Q: The target is a phage tail assembly chaperone-like domain-containing protein from Chromobacterium: MIVYFSPSRCGFYDQDSSIRPEDAVEVTLDAYHALLDAQAAGAVIGVDDKGQPVARPKPPATLDEQAAQARLFRDELLKDALAVLDRHASQKSYGIPTTLIEEQARQWAVYAQALRDVPQQPDFPVKTTWPAKPQ

The starting design is a 79-residue minibinder: SRLELFTRFAQEFPPLGQALVREAAERARSDEELAELIARVLEEAGPEERFWARRFFERAAERGGPRIYVRLAERLARR

Predicted complex (target, then binder):
């Protein structure tokens, strides 16, 4: 595999890319893998003054950014939990055999409430403890 | 370009993104093989990592990316 880097796009392409920019220059596979290793260690890839890819220190995510990401994931989990609880309530209301027994439904309700309370954890958002999903 | 896509993903989610580049994007010879290799990498990911991967592929598909990314996002949503 041959790897190219476009300084204008700050992006990598292979030899089969149909959209490879005209300013793309070849980089060795070893250099590309070293950049990936640097990303794994927390660096970001930028462009140096010679148009080459370079690893730079990444600014840490702000507390607001971390909180926003945690709330997005929390909201996904909560949406699923509320769908489970809504199904249970509907089955009971119309006299349909319920998928869950009452103790299971209670565990889902406890889980949903623990999800709502995630942003109030003492170490949120730096350290977030995710409640365990009911079985 | 799948290298561009997955190297950007690796910037946001370094361990998972590096695995996607090394085990999927560099190795795949077709979109179908790419999807299979991505699925293998994501089998080892936890629920939060799969959630972020799903959102990333949804965004890539919205920007006119290949339909394979739509299918990957849908597969990840069922987990």
């Amino acid at each position: 595999m041959i790897v190219y880097f476009s300084p204008s796009r700050c992006g990598f392409y292979d030899q089969d890319s149909s959209i490879r920019p005209e300013d793309a220059v070849e980089v060795t596979l070893d250099a590309y893998h070293a950049l990936l290793d640097a990303q794994a260690a927390g660096a970001v890839i930028g462009v140096d003054d010679k148009g080459q890819p370079v690893a730079r220190p990444k600014p840490p995510a702000t507390l607001d950014e971390q909180a926003a990401q945690a709330r997005l994931f929390r909201d996904e989990l909560l949406k699923d939990a509320l769908a489970v609880l809504d199904r249970h309530a509907s089955q009971k209301s119309y006299g349909i055999p319920t998928t869950l027994i009452e103790e299971q439904a209670r565990q889902w309700a406890v889980y949903a409430q623990a999800l709502r309370d995630v942003p109030q954890q003492p170490d949120f958002p730096v350290k977030t403890t995710w409640p365990a999903k009911p079985q | 370009s799948r290298l561009e896509l997955f190297t950007r993903f690796a910037q946001e989610f370094p361990p998972l993104g590096q695995a996607l580049v090394r085990e999927a994007a560099e190795r795949a010879r077709s979109d179908e093989e790419l999807a299979e290799l991505i699925a293998r990498v994501l089998e080892e990911a936890g629920p939060e990592e799969r959630f972020w991967a799903r959102r990333f592929f949804e965004r890539a598909a919205e920007r006119g990316g290949p339909r394979i990314y739509v299918r990957l996002a849908e597969r990840l949503a069922r987990r």

Where do they meet?

A: All structures and binding effects here come from computed models of the complex, not from measurements. The binder's first helix lies along the target strand containing F12 and Y13. Its second helix and the following loop cover the target helix from Y32 to A40. At a separate patch, binder helix 4 sets F51 against target L72, F73 and E76, while binder R54 forms a salt bridge with that glutamate. Each variant is built on and compared with the reference, the best design so far.

Q: What happens with the binder mutations Q18M, E48Y and F51L?

A: The variant ranks far lower. Binder Q18 was hydrogen-bonded to target D37, and binder E48 and F51 both met target F73. Leucine may cover that patch less well than phenylalanine, but the new complex is too uncertain to blame any one mutation.

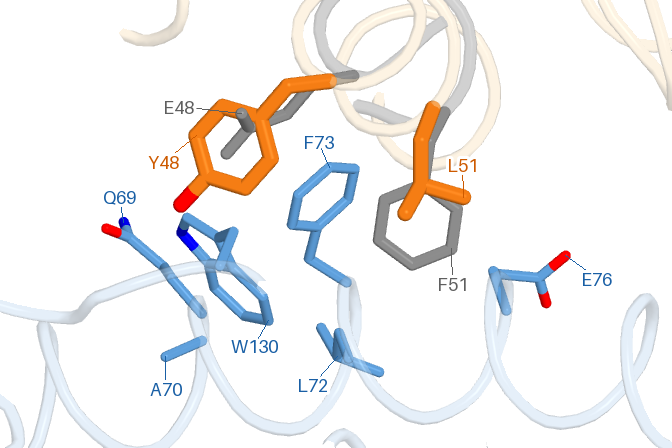
F51L and E48Y near target L72, F73 and E76, with old side chains gray, new ones orange and target residues blue. Throughout, dashed lines are the polar contacts of just the one model drawn; some don't hold up in repeat predictions, and the text doesn't count them.

Q: How about V21I, E48R and R54M?

A: This ranks lower, with no dependable placement. Isoleucine adds bulk beside target Y32 and L36, arginine reverses the charge next to target F73, and methionine cannot form the salt bridge to target E76. Any of these could contribute.

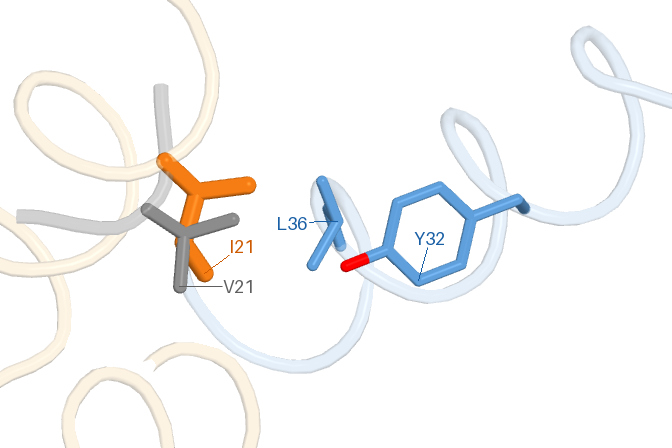
V21I beside target Y32 and L36.

Q: And F51S, R54K and R55M, all in helix 4?

A: They rank far lower. Lysine keeps the positive charge and binder R55 only grazed target L72, so suspicion falls on trading the large ring of binder F51 for a small polar serine. The new contacts are too uncertain to confirm that.

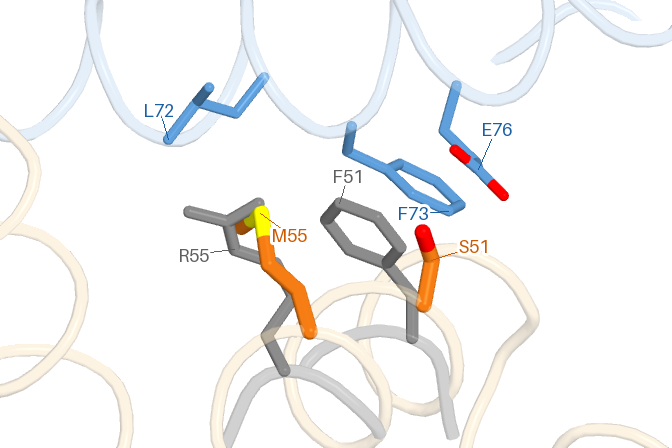
F51S and R55M overlaid on the earlier pose, near target L72, F73 and E76.

Q: What do R2K, T7L and P14Y do?

A: They send the ranking far lower and leave the binding mode unresolved. Leucine lacks the hydroxyl that binder T7 offered to target Y32, while tyrosine replaces a compact proline against target Q39 and A40. Either seems likelier to matter than the conservative R2K.

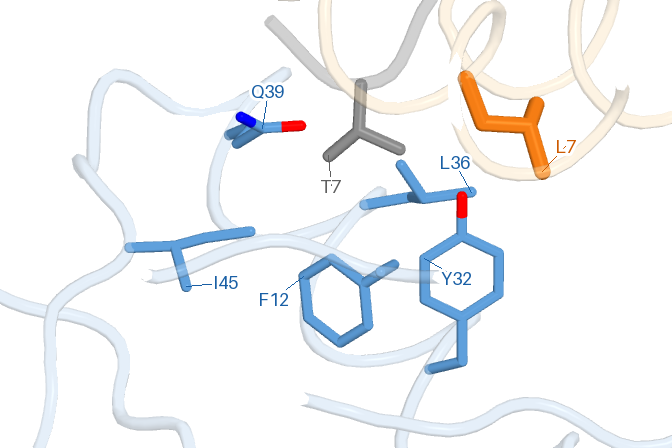
T7L overlaid on the earlier pose, near target F12, Y32 and Q39.

Q: What about A10T, Q11T and P47W?

A: That variant ranks far lower. Binder Q11 reached target V44, which a shorter threonine may miss. The other mutations add bulk where the binder only brushed target Q39 and F73. Without a trustworthy structure, the cause stays open.

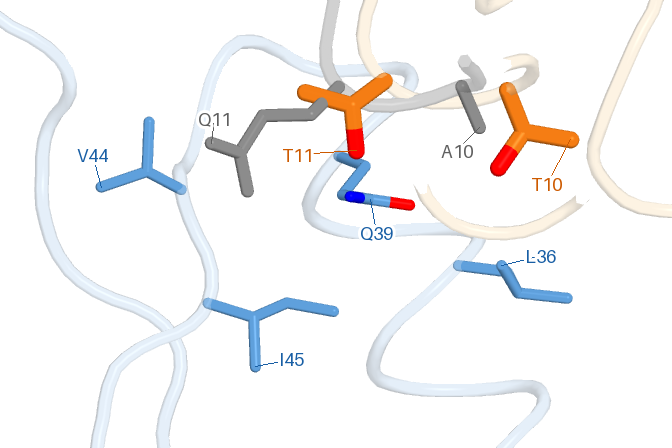
Q11T and A10T overlaid on the earlier pose, near target Q39, V44 and I45.

Q: How does E4V fare with R22Q?

A: The pair ranks lower. Binder E4 lay against target Y13 and hydrogen-bonded to it, and binder R22 rested on target H33. Valine cannot make that side-chain bond, and both replacements are shorter, though where they settle is unclear.

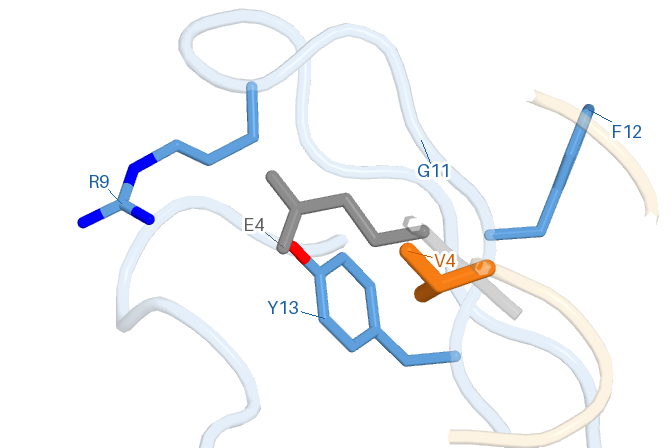
E4V beside target R9, G11, F12 and Y13.

Q: And Q18Y, R22Y and F51Q?

A: Far lower, with no reliable arrangement of the chains. Two bulky rings replace flexible side chains along target H33, L36 and D37, and a polar amide replaces the ring against target L72 and F73. Crowding and lost hydrophobic contact are both plausible.

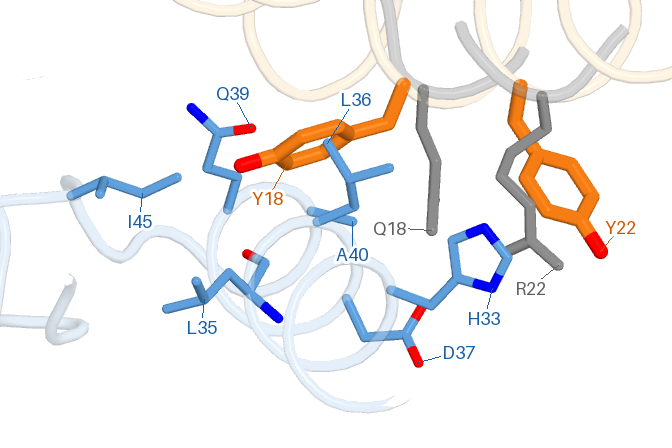
R22Y and Q18Y overlaid on the earlier pose, near target H33, L36 and D37.

Q: What comes of T7Y with Q18H?

A: It ranks about level, so the starting design remains the reference. Tyrosine gives up the hydrogen bond to target Y32 for one to the backbone of target C10. Histidine bonds to the target's L36 backbone instead of D37. Binder S1 also loses its bond to target F12, and the gains and losses appear to cancel.

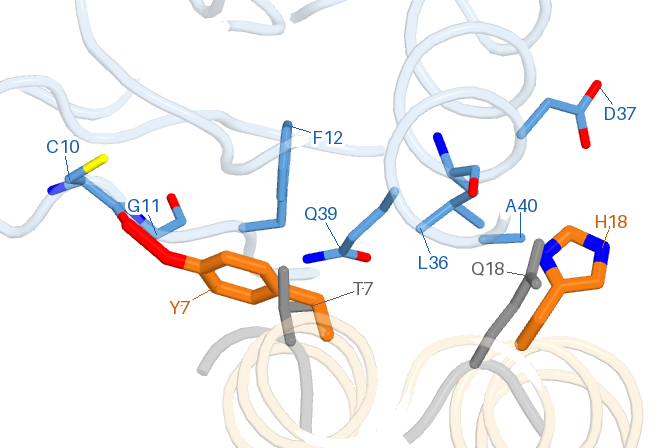
T7Y and Q18H among target C10, F12, L36 and D37.

Q: What about E4F, A10L and Q18M?

A: This ranks higher and becomes the reference. Binder F4 keeps the backbone hydrogen bond to target F12 and spreads its ring across target R9, G11 and Y13. Binder L10 rests against target Q39, which alanine hardly reached, and binder M18 meets target A40. Added nonpolar contact may outweigh the lost hydrogen bonds to target Y13, Y32 and D37, though no mutation can be credited alone.

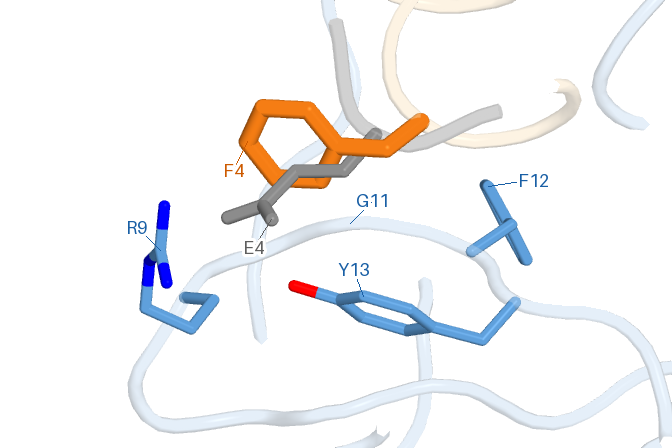
E4F beside target R9, G11, F12 and Y13.

Q: How do L3H, P14D and E48L compare with that?

A: They rank far lower, and the complex is poorly defined. Binder L3 was nestled among target M1, V3, F12, Y13 and Y32, a largely hydrophobic setting that probably suits polar histidine badly. Aspartate also brings a charge beside target A40.

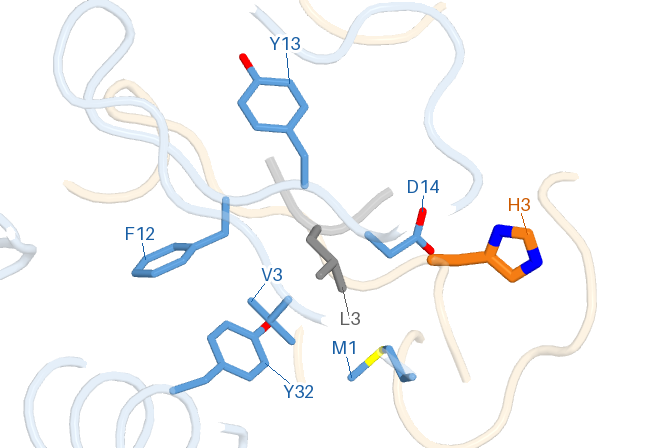
L3H overlaid on the earlier pose, among target M1, V3, F12 and Y32.

Q: And P14I with P47W?

A: The ranking is far lower. These prolines sat by target A40 and F73, respectively. Replacing them adds bulk and changes backbone preferences in binder helices 2 and 4, but no credible pose shows which effect matters.

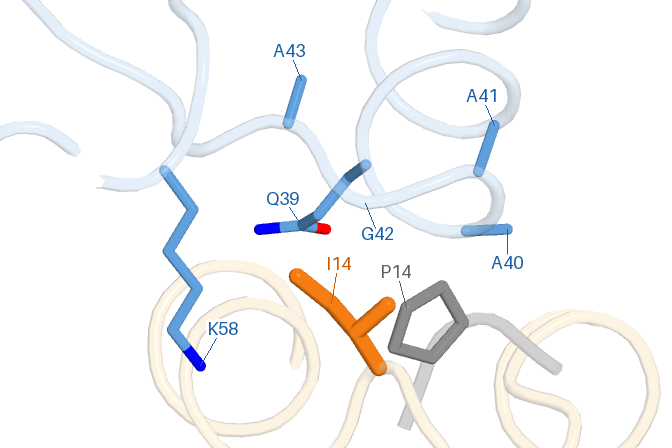
P14I near target Q39, A40 and G42.

Q: What happens with T7W, P47F and E48I?

A: This variant ranks far lower, its placement uncertain. Binder T7 fitted against target F12 and Y32. Tryptophan may be awkward there, although tyrosine was tolerated, so the two mutations facing target F73 could equally be responsible.

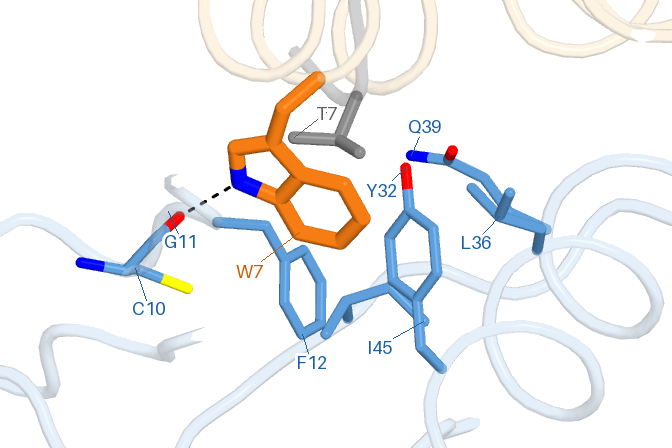
T7W among target F12, Y32, L36 and Q39.

Q: How about F4E, L5A and P66L?

A: Together they rank far lower. F4E removes the ring lying over target R9, G11 and Y13. Yet the starting design docks with that glutamate and this variant has no clear pose, so the other mutations, both away from the contacts, may disturb the binder's fold.

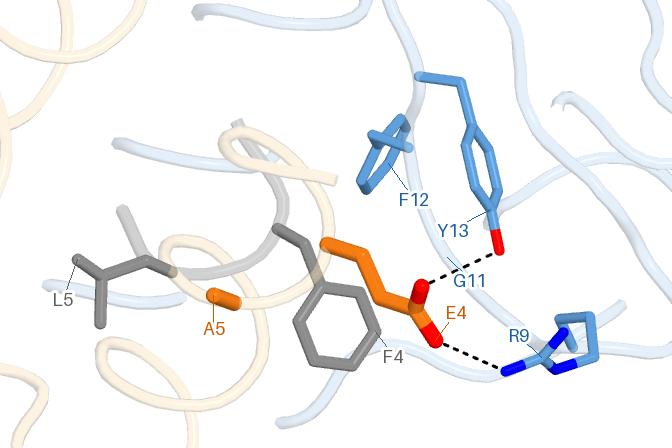
F4E and L5A with target R9, G11, F12 and Y13.

Q: And F4K, M18V and R22K?

A: They rank far lower, without dependable contacts to inspect. Lysine at binder position 4 replaces the ring with a positive charge near target R9, which could repel it. The other mutations shorten side chains that reached target A40 and formed a salt bridge with target D37.

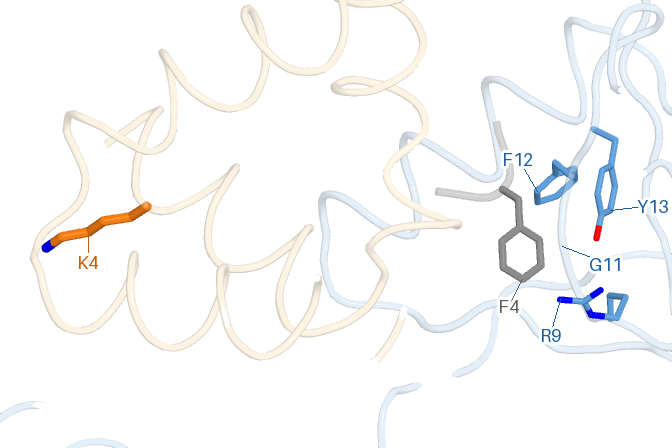
F4K overlaid on the earlier pose, near target R9, G11 and Y13.

Q: What do E26Q, F51I and R55F give?

A: A far lower rank and an ill-defined complex. Glutamine could in principle keep the hydrogen bond to target H33. Branched isoleucine may fit target L72 and F73 less well than a flat ring, and a new phenylalanine at binder position 55 does not rescue the combination.

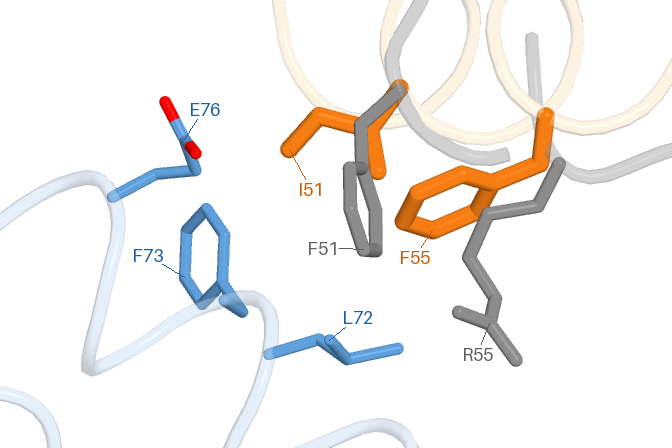
F51I and R55F near target L72, F73 and E76.

Q: What about P15A, A53V and R71E?

A: The variant ranks higher and is carried forward as the reference. These positions, in binder helices 2, 4 and 5, make no lasting target contact before or after. Binder S1 gains a hydrogen bond to target S17, but the contacts explain little. An indirect effect on the fold is possible, since alanine suits a helix better than proline.

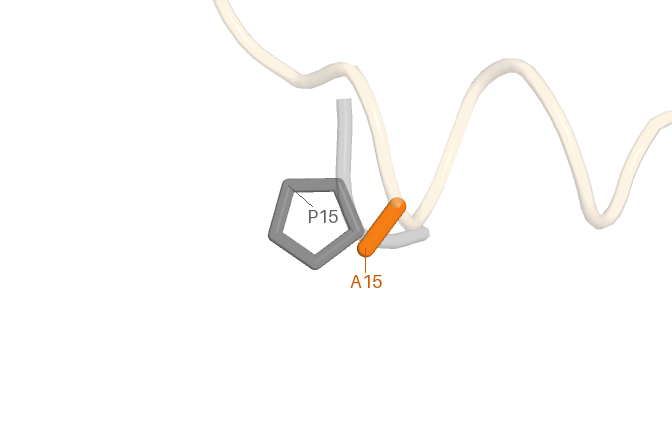
P15A, with no target residue close enough to draw.

Q: How does E26R do with R54V?

A: It ranks lower. Binder E26 was hydrogen-bonded to target Y32 and H33, and binder R54 paired with target E76. Neither replacement holds a contact with the target. Losing these polar links probably explains the drop, though their shares cannot be separated.

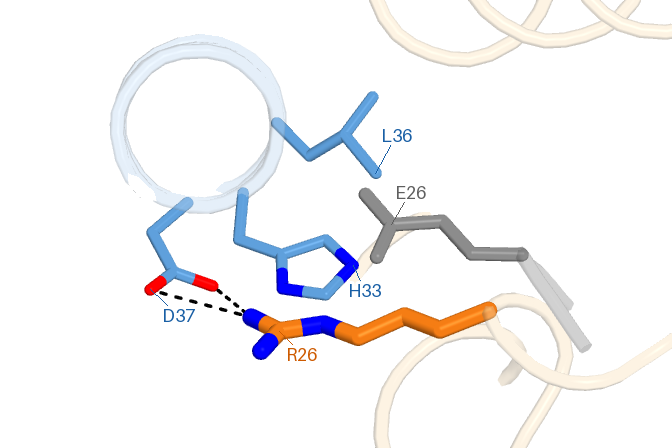
E26R near target H33, L36 and D37, with the old binder overlaid on the new pose.

Q: And V21G with W52R?

A: This pair ranks higher, making it the new reference. Binder position 21 is off the interface with either residue. Binder W52 lay against target Q69 and L72, whereas arginine only skims Q69. Elsewhere, binder Q11, E26 and E48 gain contacts with target K58, H33 and W130, respectively, so the benefit may come from how the whole binder sits.

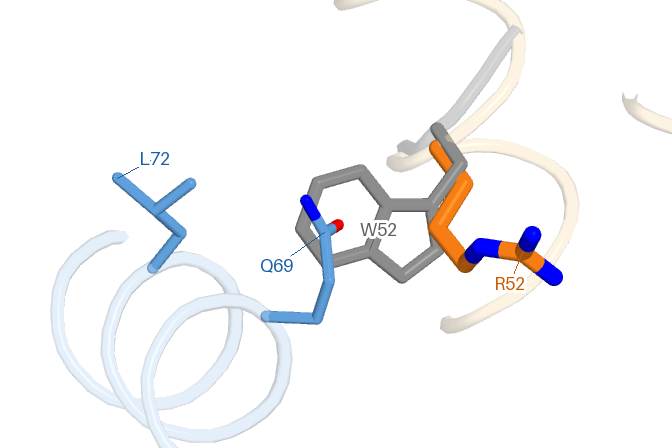
W52R near target Q69 and L72.

Q: What happens with R2H, F4L and P47L?

A: They rank lower. Binder L4 keeps the backbone bond to target F12 but no longer reaches target R9, and binder R8 loses its bond to the backbone of target C10. Binder L47 now meets target F73 and binder H2 brushes target D14, apparently without compensating.

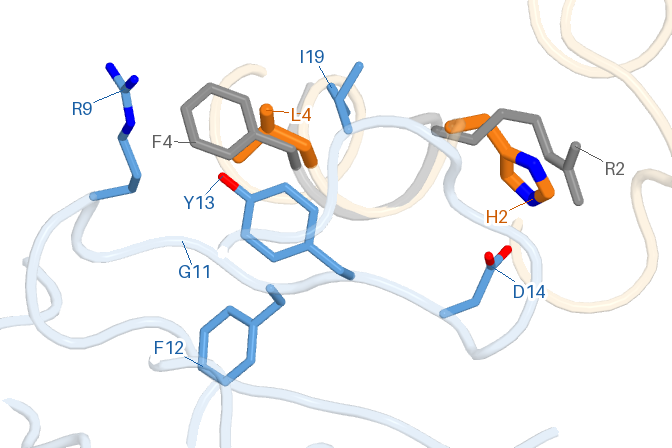
F4L and R2H near target R9, Y13 and D14.

Q: Which design is best overall?

A: The one carrying E4F, A10L, P15A, Q18M, V21G, W52R, A53V and R71E. It ranks far higher than the start, and its interface is predicted with confidence.

Its sequence is: SRLFLFTRFLQEFPALGMALGREAAERARSDEELAELIARVLEEAGPEERFRVRRFFERAAERGGPRIYVELAERLARR

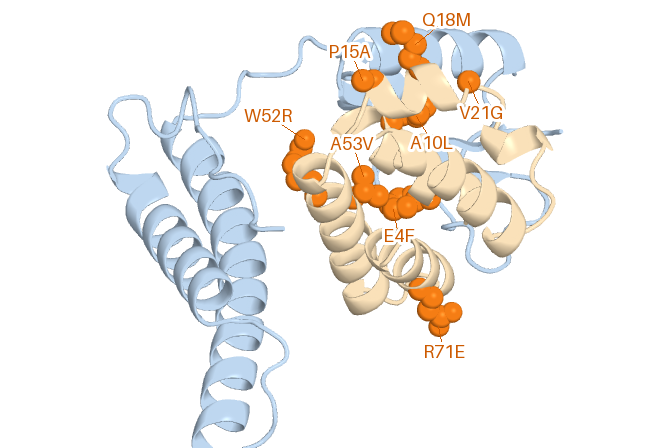
The whole final complex, with the target pale blue, the binder pale orange and side chains that differ from the start as orange spheres.

Q: So what does this target want from a binder?

A: Because the mutations come in groups, the preferences at single positions are inferences. Along the target strand, the predictions favor leucine at binder position 3, in the hydrophobic cluster around target F12, and phenylalanine at position 4, spanning target R9 to Y13. Binder S1 and R8 add hydrogen bonds to the target backbone. Binder position 7 accommodates threonine or tyrosine, and binder Q11 reaches target V44 and I45.

Along the target helix from Y32 to A40, they favor nonpolar binder L10, P14 and M18, followed by charged partners: binder R22 for target D37, and binder E26 for target H33.

At the separate patch, they favor binder F51 against target L72 and F73, binder E48 by target F73 and W130, and binder R54 paired with target E76. The tryptophan at binder position 52 is dispensable.

The predictions disfavor a polar residue at binder position 3, a smaller or charged one at position 4, and loss of the salt bridge to target E76. Above all, they favor keeping the binder's compact P14 and aromatic F51, since every variant that replaces either ranks far lower.